# Fitting a two-helix minibinder to a molybdopterin-binding domain

A proline sits in a surface loop of our target, an oxidoreductase molybdopterin-binding domain-containing protein from Spirochaetota. Together with a nearby helix and neighbouring loops, it makes up the site for a 66-residue minibinder. Every structure and binding outcome here is computed, and none has been measured.

Target: MYGQEYVSNSIAVHGEVATPRTFSYVELLTRPQVTVEGYVKLCGSGKVKDVPRTISGVLLRDLLDEARIWLDEHEGPNLTYVVATGKDGYKALFSWHELFNSPAGEGVIVALTKDGAPLGMDEGRLCLVSTRDERPGPRRIRYLSSVEVRRI

Starting binder: SEFAKQIANLSEIIRELERVLRRFIRKGAPRSLINMTRRLIAAFRAERREARREQREERRRQRRRQ

Predicted structure:
Amino acid sequence: MYGQEYVSNSIAVHGEVATPRTFSYVELLTRPQVTVEGYVKLCGSGKVKDVPRTISGVLLRDLLDEARIWLDEHEGPNLTYVVATGKDGYKALFSWHELFNSPAGEGVIVALTKDGAPLGMDEGRLCLVSTRDERPGPRRIRYLSSVEVRRI
Amino acid sequence: SEFAKQIANLSEIIRELERVLRRFIRKGAPRSLINMTRRLIAAFRAERREARREQREERRRQRRRQ
């Protein structure tokens, strides 16, 4: 559906951070990788048995740590959230507590490879996955290009 | 063209990965990291070869229609 202009080769981490950063695909590859084995995408009501997939990438919270979320306010963590946006305009929201104060955050990954190969053009080189969601599809961000720290 | 943009994007990533691979080898990075980087370069090169083939096919189709 989307053309080459939607492929993302970098992500911008910005907003309420002390050190806004842009991370290229290759810069992300040099960071510690988290691997999730046995990732299976269920097709609707079909009985297709997918081959388990191995996804590897960088924890989103590690990138936010590099950008240094500014929490000067007394209630900063409670009012802080992160909006991830793909080049197709699709968005997902994560609270500070989800990322830094919950098991869920251990599974929010900027995916670089699937089964040892780069992500395909239909995923856009960089894809955000929330692997510990009971249904990961809704917060999957293809063509990931922007991660913005916001405050209520 | 769409293929031209794809080829340019792939070429940039390949060049950057080749620079990183040389650094990893020079610094004695773990073998698994070096091998992964080589595999990624090979995968992007294969994708670029296919994009170049598709670009040639598109150009042939356009000439026949004219």
């Amino acid at each position: 559906m989307y053309g080459q202009e939607y492929v993302s080769n970098s992500i911008a981490v910005h907003g309420e951070v002390a050190t806004p950063r842009t991370f290229s695909y290759v810069e992300l590859l040099t960071r510690p990788q988290v691997t999730v084995e046995g990732y299976v995408k269920l097709c609707g009501s079909g009985k297709v048995k997918d081959v388990p997939r191995t996804i590897s990438g960088v924890l989103l919270r590690d990138l936010l740590d590099e950008a240094r979320i500014w929490l000067d306010e007394h209630e900063g963590p409670n009012l802080t959230y992160v909006v991830a946006t793909g080049k197709d305009g699709y968005k997902a929201l994560f609270s500070w507590h989800e990322l830094f104060n919950s098991p869920a955050g251990e599974g929010v990954i900027v995916a670089l490879t699937k089964d040892g190969a780069p992500l395909g053009m239909d995923e856009g080189r960089l894809c955000l996955v929330s692997t510990r969601d009971e249904r990961p599809g809704p917060r999957r961000i293809r063509y990931l290009s922007s991660v913005e720290v916001r405050r209520i | 063209s769409e293929f031209a943009k794809q080829i340019a994007n792939l070429s940039e990533i390949i060049r950057e990965l080749e620079r990183v691979l040389r650094r990893f080898i020079r610094k004695g990075a773990p073998r698994s990291l070096i091998n992964m980087t080589r595999r990624l370069i090979a995968a992007f090169r294969a994708e670029r070869r296919e994009a170049r083939r598709e670009q040639r096919e598109e150009r042939r189709r356009q000439r026949r229609r004219q």

Each variant is built on the current lead, the best design so far, and compared with it. Changes always refer to binder residues.

## Variant 1

Q: Binder L40, in the second helix, rests against target L29 and that proline, P118. What does L40→D do?

A: It is predicted to be very helpful, and becomes the current lead. D40 keeps only P118, while binder L17, L33 and M36 gain target L29, P32 and T30, respectively. The binder may settle differently, but the contacts don't explain why aspartate suits this greasy spot.

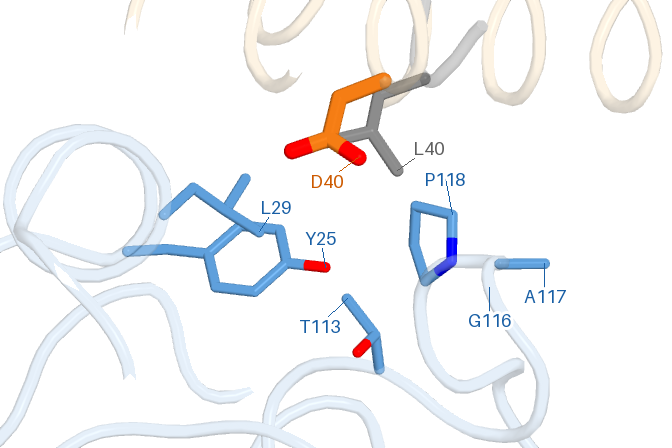
L40→D near target L29 and P118, with the old side chain gray, the new one orange and target residues blue. Dashes in these pictures mark polar contacts in a single prediction; a bond that most other predictions lack is treated as absent in the text.

## Variant 2

Q: First-helix L17 touches target V26 and L29, and second-helix M36 touches target T30 and Q33. How does L17→Y/M36→Q fare?

A: The pair is predicted to be very harmful. No reliable binding pose emerges. Tyrosine may crowd the target helix, though either change could be responsible.

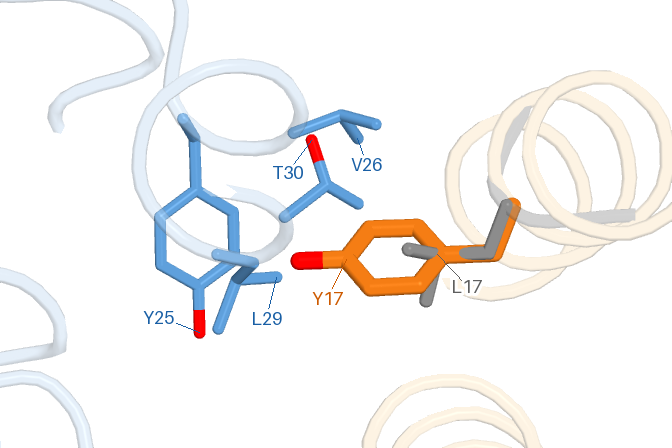
L17→Y overlaid on the earlier pose, near target V26 and L29.

## Variant 3

Q: Binder E2 hydrogen-bonds to the backbone of target Q4 and lies near the like-charged target E5. What about E2→K/L17→V, which also shortens the leucine on target V26 and L29?

A: Very harmful, by prediction, with the binder's placement uncertain. Lysine should relieve the repulsion, so the lost glutamate or valine's shorter reach may matter more.

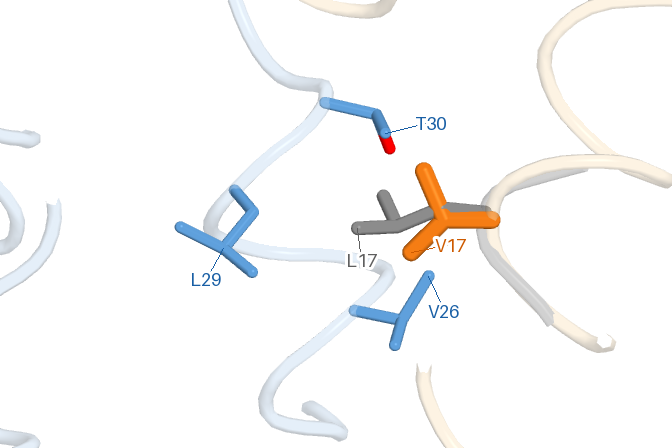
L17→V overlaid on the earlier pose, near target V26 and L29.

## Variant 4

Q: In the second helix, L33 meets target P32, while R39 lies against target G116 and hydrogen-bonds to its backbone. What follows from L33→Y/R39→H?

A: This is predicted to be strongly harmful, leaving no trustworthy pose. Histidine may fall short of G116, but its effect cannot be separated from tyrosine's.

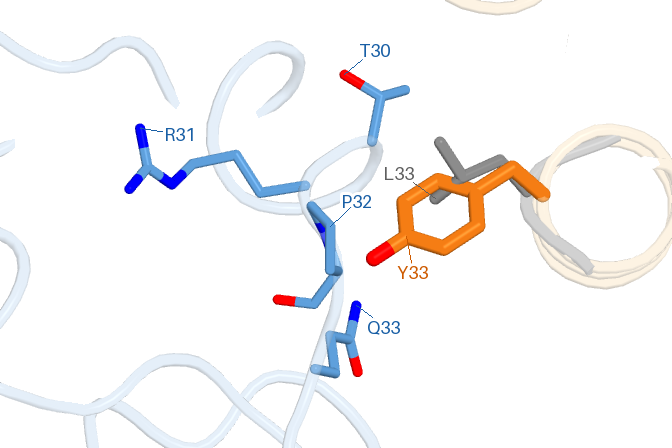
L33→Y overlaid on the earlier pose, near target P32.

## Variant 5

Q: Binder E2 bonds to target Q4, and binder A43 sits on target P118. What happens with E2→N/A43→L?

A: The changes are predicted to be very harmful. N2 only grazes target E5, while L43 stays on P118. Binder E16 gains a hydrogen bond to target S24, but the packing gained in variant 1 disappears, suggesting a shifted binder.

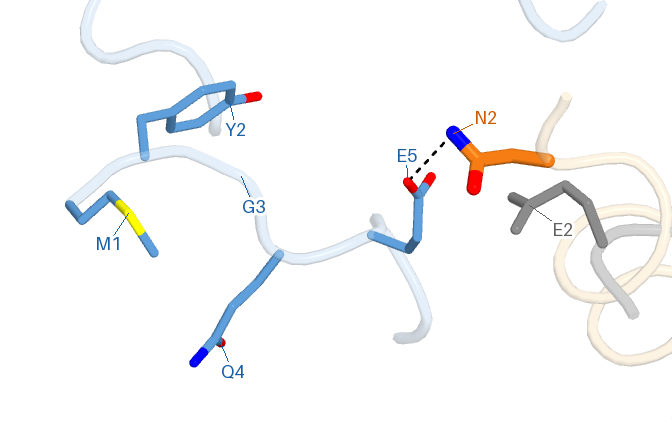
E2→N near target Q4 and E5.

## Variant 6

Q: Binder K5 leans on target Q4, and binder E47 forms a salt bridge with target R125. How about K5→S/E47→W?

A: The prediction is very harmful, and no convincing pose remains. Losing the salt bridge is a plausible cause, as is serine's short reach.

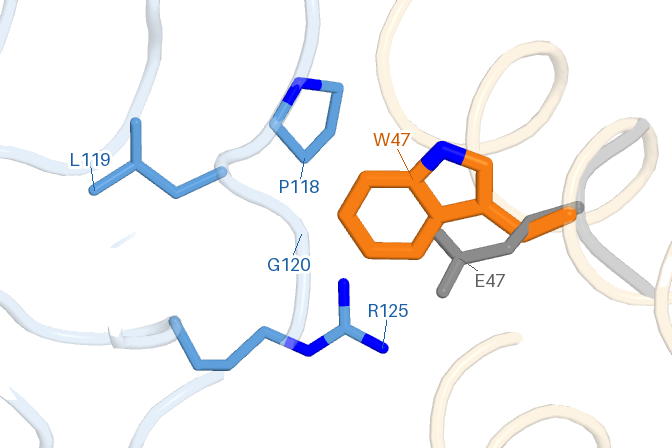
E47→W overlaid on the earlier pose, near target R125.

## Variant 7

Q: Binder L17 covers target V26 and L29, and binder L33 touches target P32. What does L17→G/L33→T do?

A: It is predicted to be severely harmful, with no dependable pose. Both changes remove hydrophobic surface and tend to weaken helices, so either could contribute.

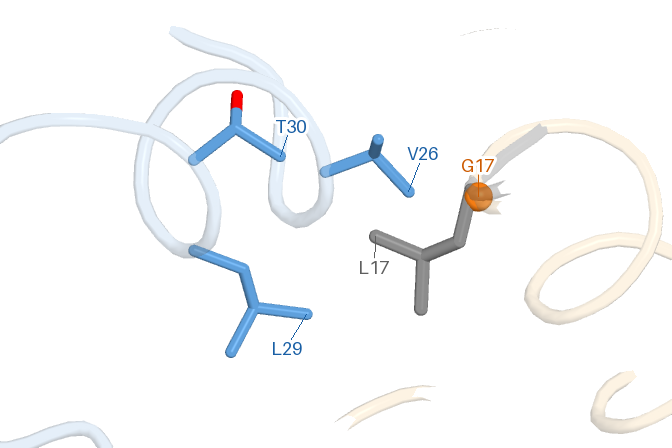
L17→G overlaid on the earlier pose, near target V26 and L29.

## Variant 8

Q: What does E2→Y alone do, replacing the binder's hydrogen-bond partner for target Q4?

A: This single change is predicted to be very harmful. The binder's position becomes uncertain. Glutamate may help through that bond or by stabilizing the start of its helix, which would also fit variants 3 and 5.

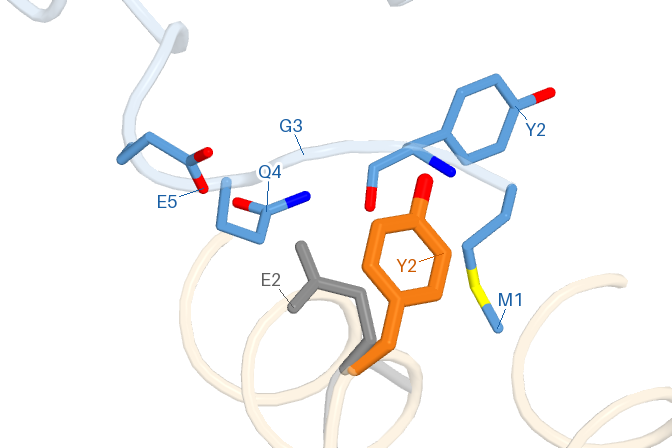
E2→Y overlaid on the earlier pose, near target Q4 and E5.

## Variant 9

Q: Binder Q6 brushes target Q4, while second-helix F44 nestles against target Y25, L29 and P118. How does Q6→I/F44→Y fare?

A: Together they are predicted to be very harmful, yielding no reliable pose. Tyrosine's hydroxyl may be awkward to bury, though isoleucine could share the blame.

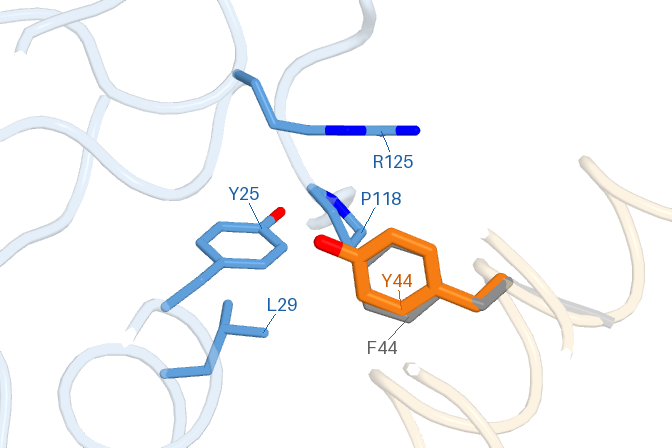
F44→Y overlaid on the earlier pose, near target Y25, L29 and P118.

## Variant 10

Q: The binder's N9 skims target Q4, V7 and N9, and its D40 touches target P118. What comes of N9→W/D40→F?

A: The pair is predicted to be helpful and becomes the current lead. W9 lies against target Q4, V7, Y25 and R125 and hydrogen-bonds to target N9. F40 spans target L29, T113 and P118. Both rings probably fill spare room, so neither gets sole credit.

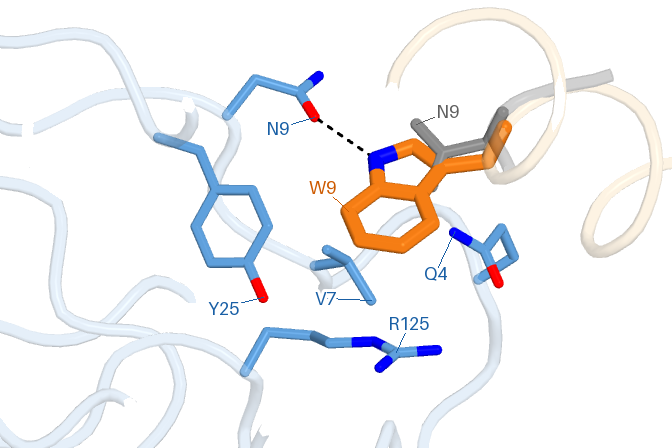
N9→W among target Q4, V7, N9, Y25 and R125.

## Variant 11

Q: Binder F40 now bridges target L29, T113 and P118. What does F40→V do?

A: Valine is predicted to be very harmful. It reaches only P118, and binder F44 also loses target L29. The ring's reach seems to matter, although aspartate's earlier advantage over leucine shows that size isn't everything.

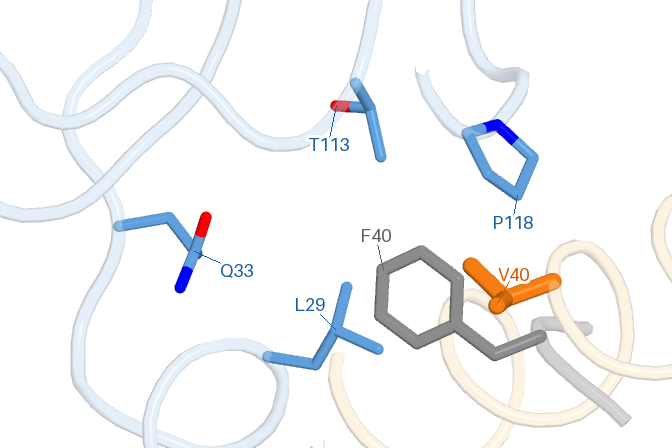
F40→V near target L29, T113 and P118.

## Variant 12

Q: And F44→I, where the binder's ring meets target Y25, L29 and P118?

A: The swap is predicted to be strongly harmful. I44 retains only P118. Hydrophobicity alone appears insufficient without a ring broad enough to reach the target helix.

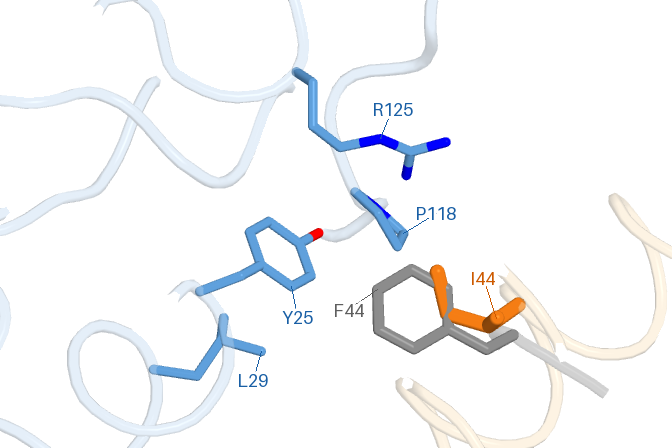
F44→I near target Y25, L29 and P118.

## Variant 13

Q: Binder A43 rests its methyl group on target P118. What is the effect of A43→G?

A: It is predicted to be harmless, scarcely changing the result, and the current lead stays. G43 makes no consistent target contact, so the methyl probably contributes little.

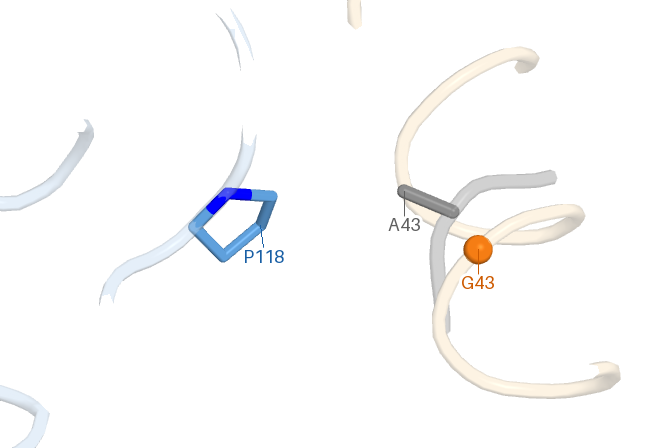
A43→G beside target P118.

## Variant 14

Q: Binder L33 and M36 both now touch target T30. What happens with L33→W/M36→Q?

A: This combination is predicted to be helpful, and takes over as the current lead. W33 lies on target P32. Q36 touches target Q33 and hydrogen-bonds to the backbone of target L29 and R31. A ring against proline and an amide against exposed backbone are both plausible gains, though neither is tested alone.

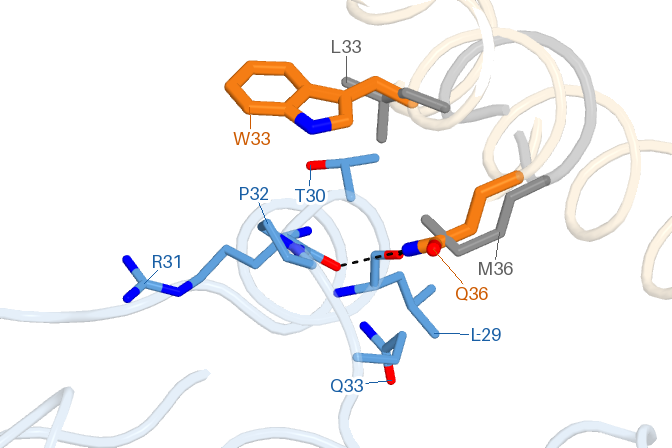
L33→W/M36→Q beside target L29, T30, R31, P32 and Q33.

## Variant 15

Q: Binder F44 contacts target Y25, L29 and P118, and binder E47 pairs with target R125. What about F44→E/E47→H?

A: The outcome is predicted to be very harmful. E44 takes over the salt bridge and H47 hydrogen-bonds to R125, but the ring's packing and binder Q36's backbone bonds vanish. Polar contacts with the arginine apparently cannot compensate.

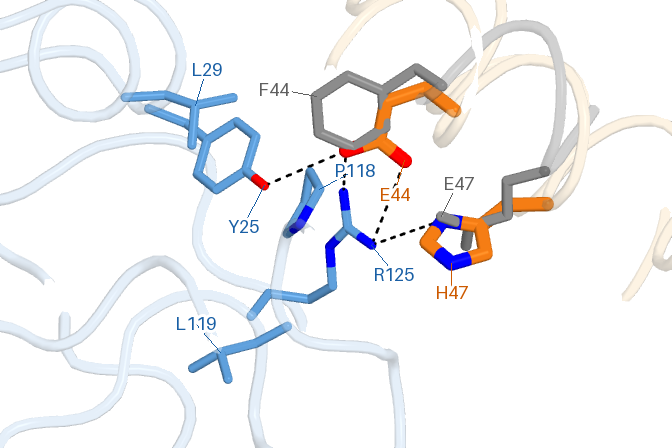
F44→E/E47→H near target Y25, L29, P118 and R125.

## Variant 16

Q: Binder Q6 grazes target Q4, and binder F40 covers target L29, T113 and P118. How does Q6→L/F40→H fare?

A: It is predicted to be harmful. L6 makes only glancing contacts, and binder W9 loses target Q4. H40 touches target L29 and bonds to its backbone but gives up T113 and P118, which may explain part of the cost.

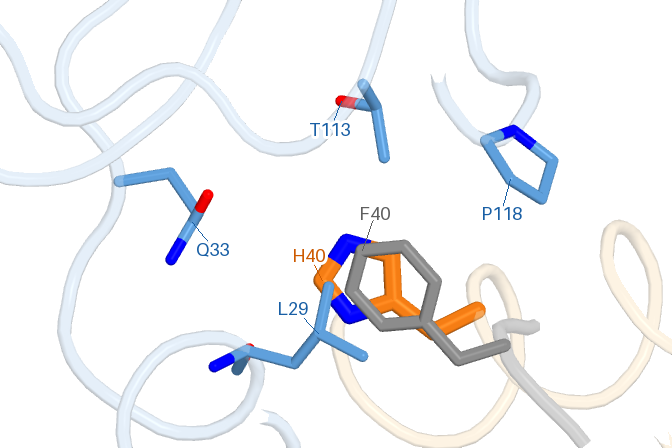
F40→H near target L29, T113 and P118.

## Variant 17

Q: First-helix F24 touches target T30, and binder F44 meets target Y25, L29 and P118. What does F24→P/F44→Y do?

A: Prediction marks the pair as harmful. Y44 keeps those contacts and adds a hydrogen bond to Y25, but P24 loses steady contact and binder Q36 lets go of target R31 and Q33. Proline may distort the helix, though tyrosine is not cleared.

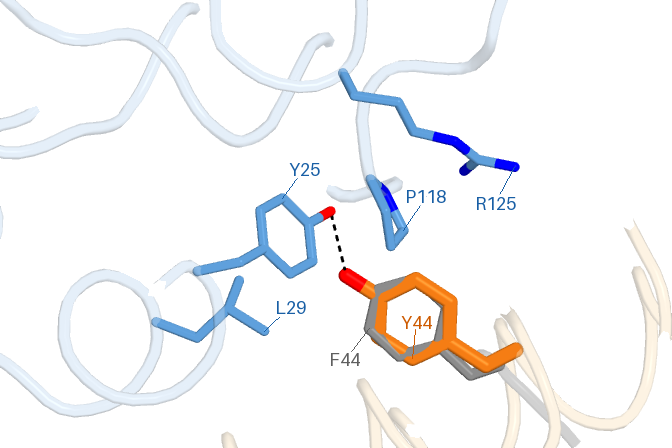
F44→Y near target Y25, L29 and P118.

## The final design

Variant 14 is the best overall, carrying N9→W/L33→W/M36→Q/L40→F relative to the start. It is predicted to bind far better, with a confidently modelled interface.

Final binder: SEFAKQIAWLSEIIRELERVLRRFIRKGAPRSWINQTRRFIAAFRAERREARREQREERRRQRRRQ

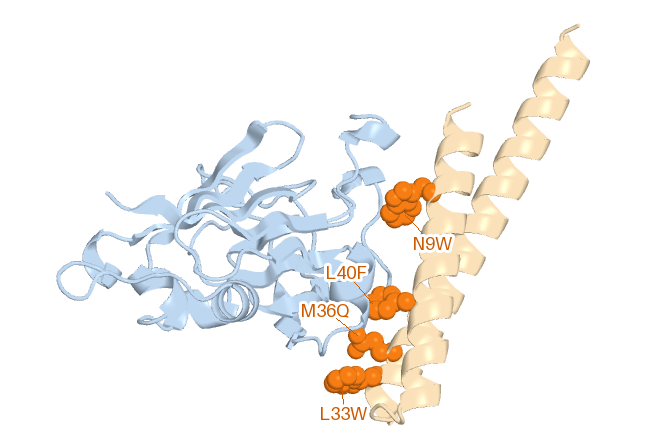
The final complex, target pale blue and binder pale orange, with changed side chains as orange spheres.

## What this target wants

The predictions favor phenylalanines at binder positions 40 and 44, spanning target L29 and P118, with F44 also reaching Y25. Single changes support these most directly: valine at 40 and isoleucine at 44 are both costly. Binder I13, L17, V20 and F24 extend the hydrophobic contact along the target helix.

With evidence only from paired changes, the predictions also favor binder W9 near target V7 and Y25, W33 on target P32, Q36 against the backbone of target L29 and R31, and an acidic E47 facing target R125.

They argue against shrinking the central rings, trading their packing for polar contacts, or placing proline in a helix. Binder E2 and L17 seem worth keeping, although E2 makes no clear contact in the final model. Binder position 43 tolerates either alanine or glycine.